Side-chain swaps in a minibinder against a CoA-binding domain-containing protein

The target, a CoA-binding domain-containing protein or possibly one domain of it: MKNTVIIGATTNTSRYAYIAAEMLFENKIPFTPVGIKKGSVFGKEILDLNDKPIIDDVDTITLYIGPRHQPEWYDYLISLKPKRIIFNPGTENIDLAKLAQENNIETVNACTLVMISTKQY

The starting minibinder, 86 residues long: DEEEEDEDEERASRRFRRLTRLILKILRLAFKHADPEERRRIIQRFSRLMARVEASDDYEEIFRNLRRFLRYLEESYERALRRQLQ

Here is the predicted structure of the unmutated complex.
Amino acid sequence: MKNTVIIGATTNTSRYAYIAAEMLFENKIPFTPVGIKKGSVFGKEILDLNDKPIIDDVDTITLYIGPRHQPEWYDYLISLKPKRIIFNPGTENIDLAKLAQENNIETVNACTLVMISTKQY
Amino acid sequence: DEEEEDEDEERASRRFRRLTRLILKILRLAFKHADPEERRRIIQRFSRLMARVEASDDYEEIFRNLRRFLRYLEESYERALRRQLQ
Repeated sequence: MKNTVIIGATTNTSRYAYIAAEMLFENKIPFTPVGIKKGSVFGKEILDLNDKPIIDDVDTITLYIGPRHQPEWYDYLISLKPKRIIFNPGTENIDLAKLAQENNIETVNACTLVMISTKQY
Repeated sequence: DEEEEDEDEERASRRFRRLTRLILKILRLAFKHADPEERRRIIQRFSRLMARVEASDDYEEIFRNLRRFLRYLEESYERALRRQLQ
């Protein structure tokens, strides 16, 4: 199962995280939206990041939170045991990337929208 | 007026999403036909566009940047097609 976790999910249609959820949905890629915003995206309720929700079988974490907001979530993100973490533009974080690599998690500095659009997801 | 401002925001948001989706469709075509160096340029330019868009709260500036990038993609695709016809 290639379940994707969106960290920084939002119902704000002017954000790339929203478009990412839309494209995951349209391409039938299973995903779990997680963030601090309330609401639902494409039939899935946004889980509250502050609850550190337990999510099984995570293949990919796609990050849409800035690096200054990432440190308090390092342990949580690693605990999800994803196969990879995608750092979308503006979210790059060398400290989290090193921690992820130390835990056998692939790190990718890339745009999720482009990866899906070019069949590289 | 709060309702008028909300409607303008929704209209701008729909246009932003529609234009972004068009860009991604054309990007897929340009990327498919691009050599590795052009593929890297496409990715780099789109990444810079995304960063600029996310940092801006001025929809007119955002749309100007989106349209400029769309023009770049069209030119990239045209260059790739010209090479295939040689």

The binder met the target mainly through two helices. Helix 1 ran from the target's loop at Thr13 and Ser14, past acidic Glu22 and Glu26, to Val114, Thr118 and Gln120. Helix 2 covered target Tyr16, Pro89 and Cys111, a largely nonpolar surface.

Nothing was measured in a laboratory, and all structures and effects on binding were a model's predictions. Each step made one or more swaps in the binder and was compared with the baseline, the best design up to that point.

1. Ser47 to Ala left predicted binding essentially unchanged. Both side chains rested against target Pro89 from helix 2, suggesting that the serine hydroxyl added little. The swap was not kept.

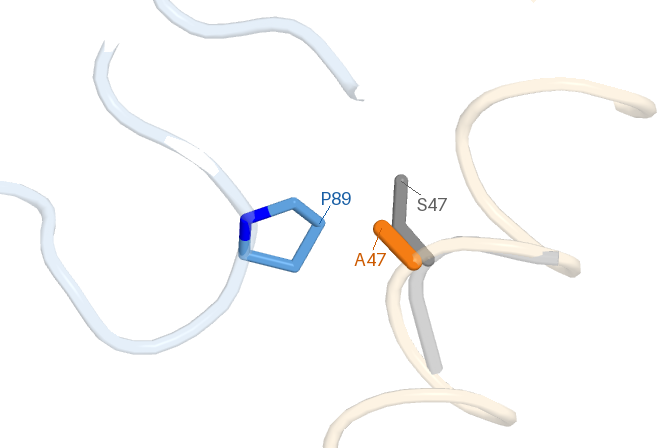
Ser47 to Ala beside target Pro89, with the old side chain gray, the new one orange and target residues blue. These views use one predicted model apiece and draw its polar contacts as dashes; the description keeps to bonds found in a majority of the models.

2. Arg21 to Asn with Ser47 to Tyr gave a far poorer predicted binder. Arg21, on helix 1, had formed salt bridges with target Glu22 and Glu26, and Ser47 had touched target Pro89. The variant could not be placed reliably, so lost charge pairing and crowding by the tyrosine both remained possible causes.

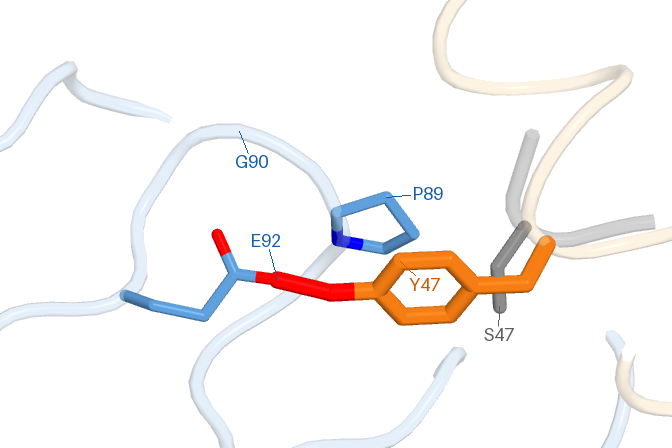
Ser47 to Tyr near target Pro89, Gly90 and Glu92.

3. Phe31 to Tyr with Glu54 to Asp made little difference to predicted binding, and the baseline stood. On helix 1, Tyr31 still touched target Thr118 but no longer Gln120. On helix 2, the shorter Asp54 stayed against target Tyr16 while losing the hydrogen bond to its backbone and the salt bridge to target Arg15. Those polar links appeared dispensable in this pairing.

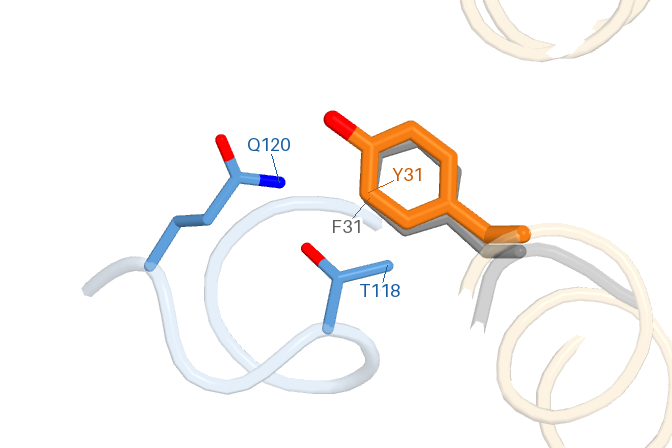
Phe31 to Tyr beside target Thr118 and Gln120.

4. With Ser13 to Tyr, the design was expected to be a weaker binder. The serine, on helix 1, had hydrogen-bonded to target Thr13 and Ser14. A rigid ring may have fitted poorly against that loop, although no dependable structure emerged to show it.

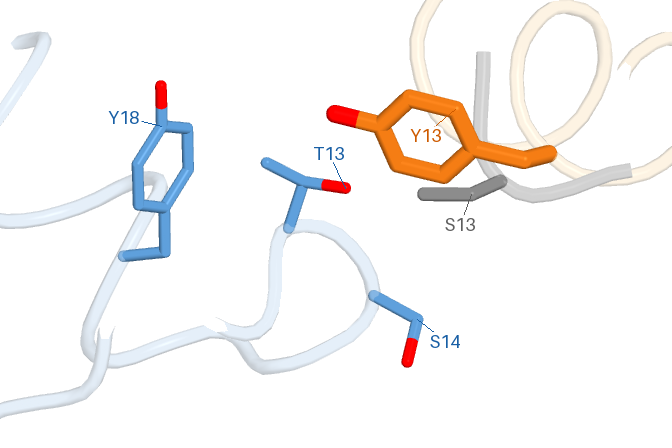
Ser13 to Tyr near target Thr13, Ser14 and Tyr18.

5. Phe46 to Lys sharply reduced predicted binding. The phenylalanine, on helix 2, had lain against target Cys111 and Val114. The variant's position was uncertain, but burying a charge on a nonpolar patch means stripping away its water with little in return, a plausible cause.

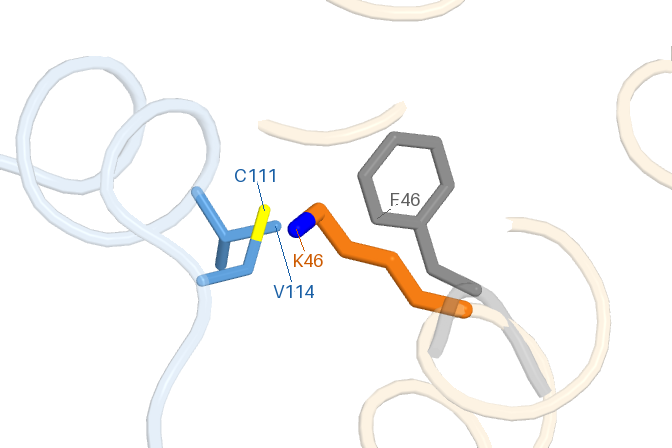
Phe46 to Lys, overlaid on the earlier design's pose, with target Cys111 and Val114.

6. Arg17 to Leu with Ser47 to Thr produced a much poorer predicted binder. Arg17, on helix 1, had leaned on target Tyr18, and Ser47 on target Pro89. Leucine lacks arginine's reach and polar tip, and threonine adds a branch near the backbone. With paired swaps and no trustworthy complex, neither could be singled out.

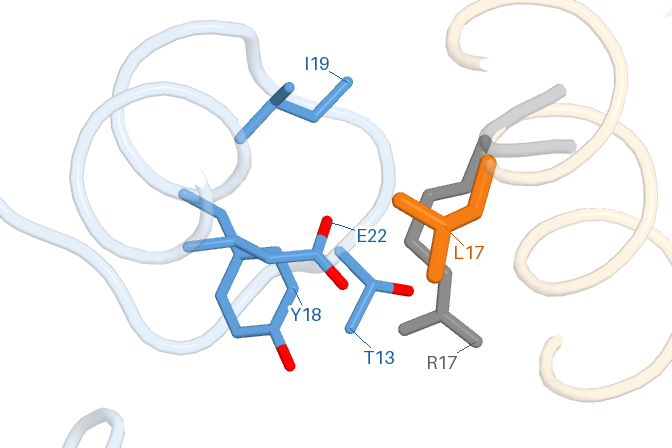
Arg17 to Leu among target Thr13, Tyr18, Ile19 and Glu22.

7. After Leu27 to Tyr, predicted binding was about the same, and leucine stayed. The tyrosine, on helix 1, preserved the contact with target Val114, which binder Leu24 now also reached. However, binder Arg28 lost target Ser117, and binder Phe31 lost target Thr118 and Gln120. The ring seemed to redistribute contacts without a net benefit.

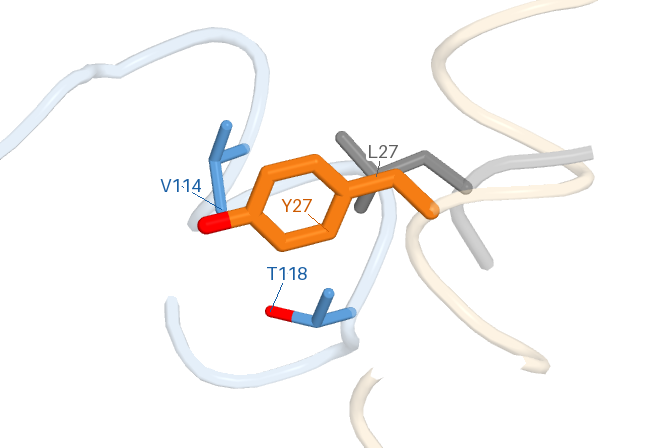
Leu27 to Tyr beside target Val114 and Thr118.

8. Arg17 to Trp with Arg21 to Phe was expected to make a far weaker binder. The arginines had contacted target Tyr18, Glu22 and Glu26, and the model found no convincing arrangement for the variant. As in step 2, a neutral side chain at position 21 could not pair with the glutamates, but again a second swap clouded the cause.

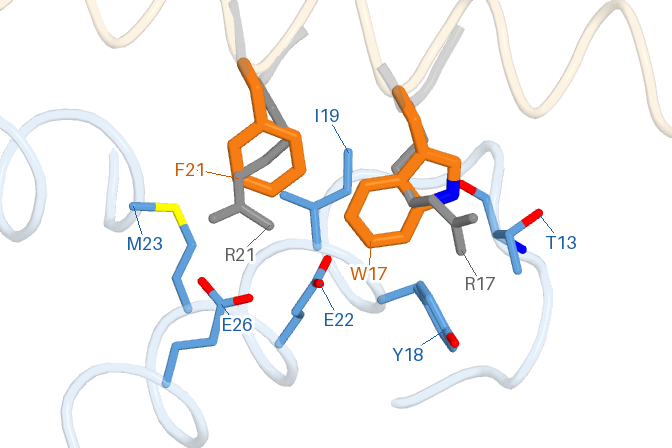
Arg17 to Trp and Arg21 to Phe with target Thr13, Tyr18, Ile19, Glu22, Met23 and Glu26.

9. Ser13 to Arg with Tyr59 to Gln left predicted binding roughly level, and neither was adopted. Arg13 rested on target Ser14 without serine's hydrogen bonds, and Gln59, on helix 3, gave up tyrosine's hydrogen bond to the same residue. A new salt bridge between binder Arg17 and target Glu22 may have compensated. Position 13 could evidently hold a long side chain here, so size alone was an unlikely explanation for step 4.

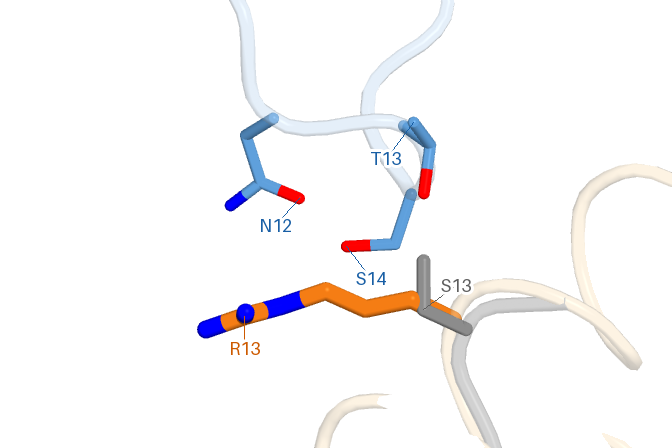
Ser13 to Arg near target Asn12, Thr13 and Ser14.

10. Leu27 to Phe reduced predicted binding. Leucine had touched target Val114, whereas the new ring's placement was unresolved. Since the similarly bulky tyrosine had been tolerated, the contacts did not explain this result.

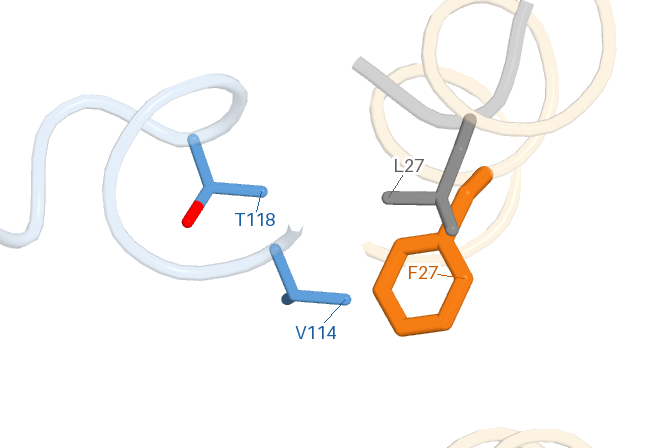
Leu27 to Phe beside target Val114 and Thr118.

11. Leu24 to Ala with Arg28 to Thr yielded a far poorer predicted binder. On helix 1, Leu24 had nestled against target Met23 and Leu113, while Arg28 had touched target Ser117 near the like-charged Lys119. Shortening both probably cost more in packing than any relief of repulsion returned, though the modelled complex was too uncertain to confirm this.

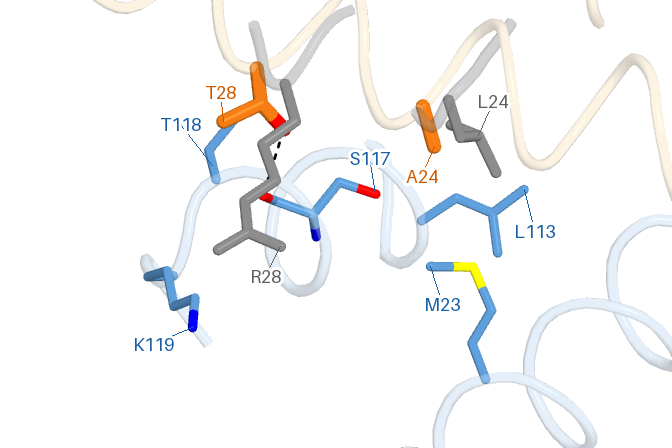
Leu24 to Ala and Arg28 to Thr with target Met23, Leu113, Ser117, Thr118 and Lys119.

12. Ala51 to Val greatly improved predicted binding, and the variant became the baseline. Alanine, on helix 2, had made no lasting contact with the target, whereas valine reached target Pro89. Its two methyl groups probably filled spare room against the nonpolar proline ring, extending the interface without burying a polar group.

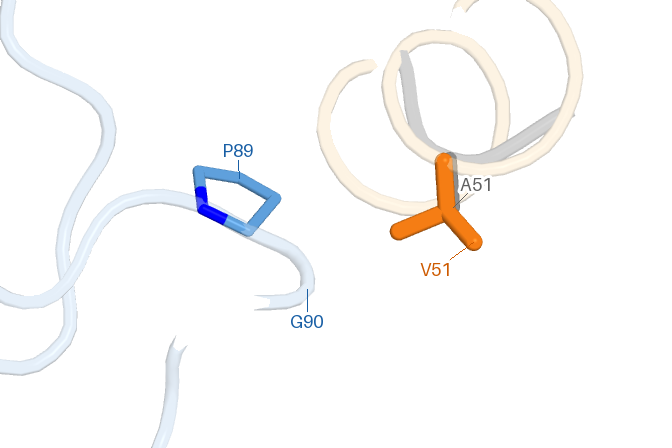
Ala51 to Val beside target Pro89 and Gly90.

13. Phe46 to Val with Tyr59 to Trp gave a better predicted binder, and both joined Val51 in the baseline. Val46 held on to target Val114 but not Cys111, and Trp59 lay against target Ser14 instead of hydrogen-bonding to it. Binder Met50 gained target Leu113, while binder Ile43 drew back from target Val114. Helix 2 may have settled differently around a smaller, still nonpolar residue, but the credit belonged to the pair.

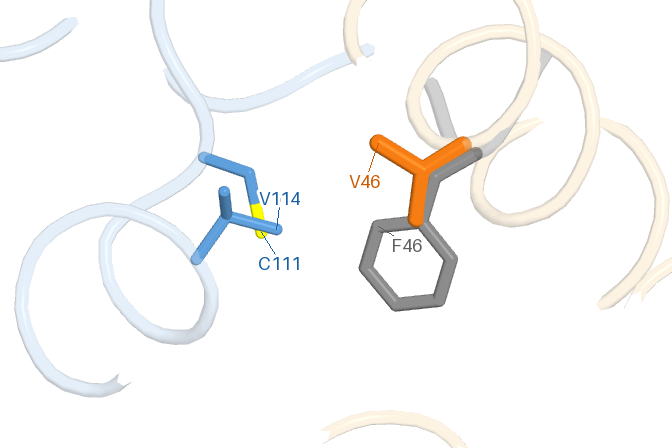
Phe46 to Val beside target Cys111 and Val114.

14. Arg14 to Leu with Ile43 to Val had no clear effect on predicted binding and was set aside. Binder position 14, on helix 1, had no persistent target contact in either form. Ile43, on helix 2, only grazed target Val114 by then, so little seemed to be lost when valine fell short of it.

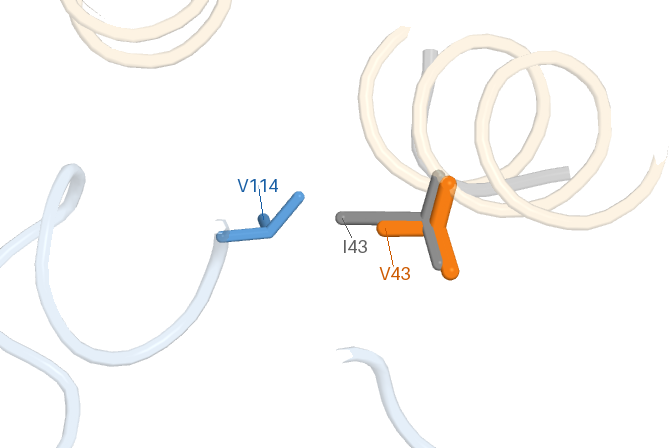
Ile43 to Val near target Val114.

15. Arg17 to Phe greatly reduced predicted binding. In this baseline, arginine hydrogen-bonded to the backbone and side chain of target Thr13 and lay along target Tyr18 and Ile19. Phenylalanine kept the latter two and touched target Glu22, but lost Thr13. Binder Phe16 also parted from target Ile19, and binder Glu54 lost its salt bridge to target Arg15. The arginine's polar tip probably anchored the helix to the loop in a way that a hydrophobic side chain could not, consistent with steps 6 and 8.

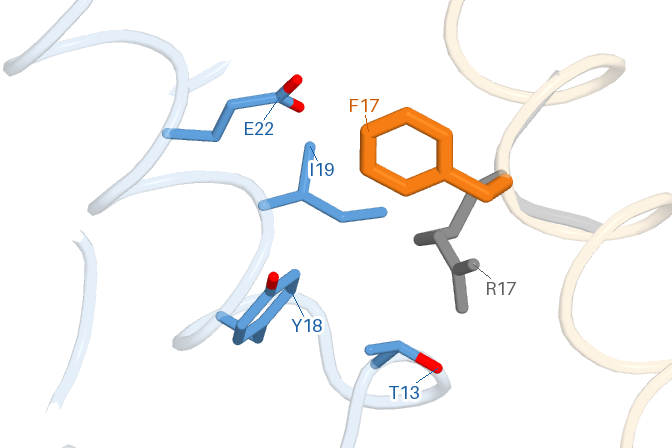
Arg17 to Phe among target Thr13, Tyr18, Ile19 and Glu22.

16. With Ser13 to Ala and Phe31 to Tyr, predicted binding held steady, and the baseline was retained. Ala13 only brushed target Thr13 and Ser14, without serine's hydrogen bonds. Tyr31 stayed against target Thr118 and Gln120 and added a hydrogen bond to the latter, while binder Arg21 gained target Met23. These changes may have cancelled, or each may have mattered little.

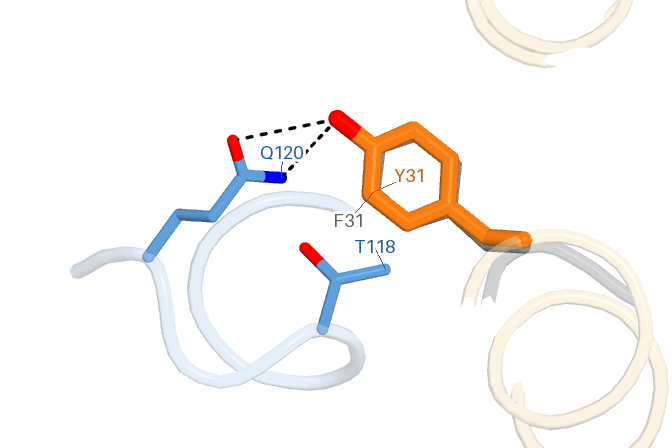
Phe31 to Tyr with target Thr118 and Gln120.

17. Arg17 to Phe with Met50 to Gln was expected to give a much weaker binder. Phe17 again lacked the hydrogen bonds to target Thr13, and binder Ser13 lost its bond to target Ser14. On helix 2, the more polar Gln50 kept target Tyr16 and Pro89 but lost Cys111 and Leu113. Because Phe17 alone had caused a large predicted loss, the glutamine's share was unknown.

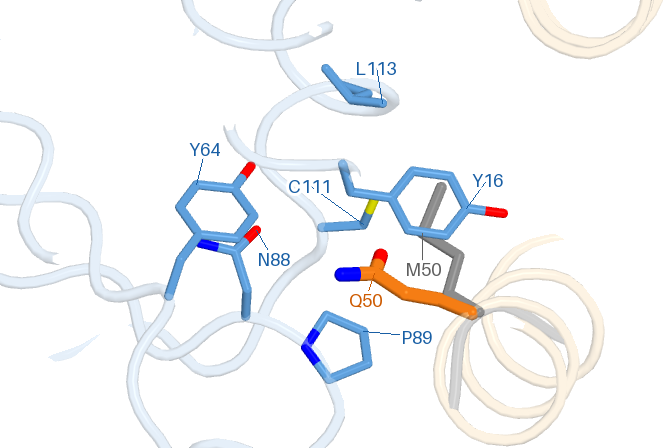
Met50 to Gln among target Tyr16, Tyr64, Asn88, Pro89, Cys111 and Leu113.

The best design overall came from step 13 and carried Ala51 to Val, Phe46 to Val and Tyr59 to Trp. It was a far better predicted binder than the starting design, and its interface was modelled with confidence.

The final sequence: DEEEEDEDEERASRRFRRLTRLILKILRLAFKHADPEERRRIIQRVSRLMVRVEASDDWEEIFRNLRRFLRYLEESYERALRRQLQ

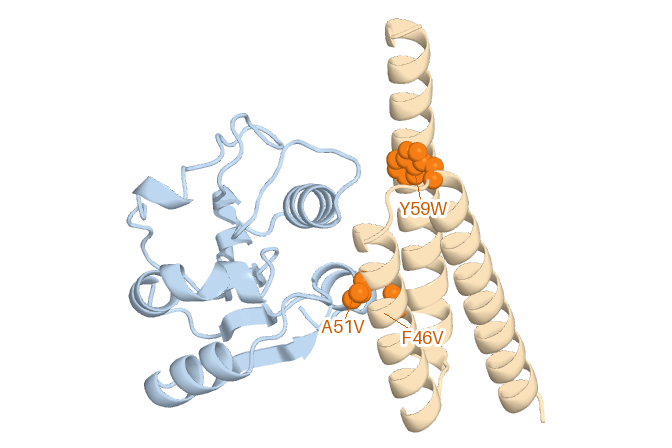
The whole final complex, with the target pale blue, the binder pale orange and the side chains that differ from the start as orange spheres.

The predictions favored a binder that covered the target's Tyr16, Pro89, Cys111, Leu113 and Val114 with nonpolar side chains. The clearest gain came from binder Val51 against target Pro89. Binder Leu24, Leu27, Val46 and Met50 supplied much of the remaining cover, with Val46 favored in combination with Trp59 against target Ser14. Around that core, the predictions favored arginine at binder position 17, hydrogen-bonded to target Thr13. They probably also favored arginine at 21, facing target Glu22 and Glu26, although it was never swapped alone.

Serine or alanine suited binder position 47, and positions 13, 31 and 54 tolerated some variation. The swaps to avoid, by these predictions, were lysine at 46, phenylalanine at 17 or 27, and tyrosine at 13, along with shortening Leu24 and Arg28 together.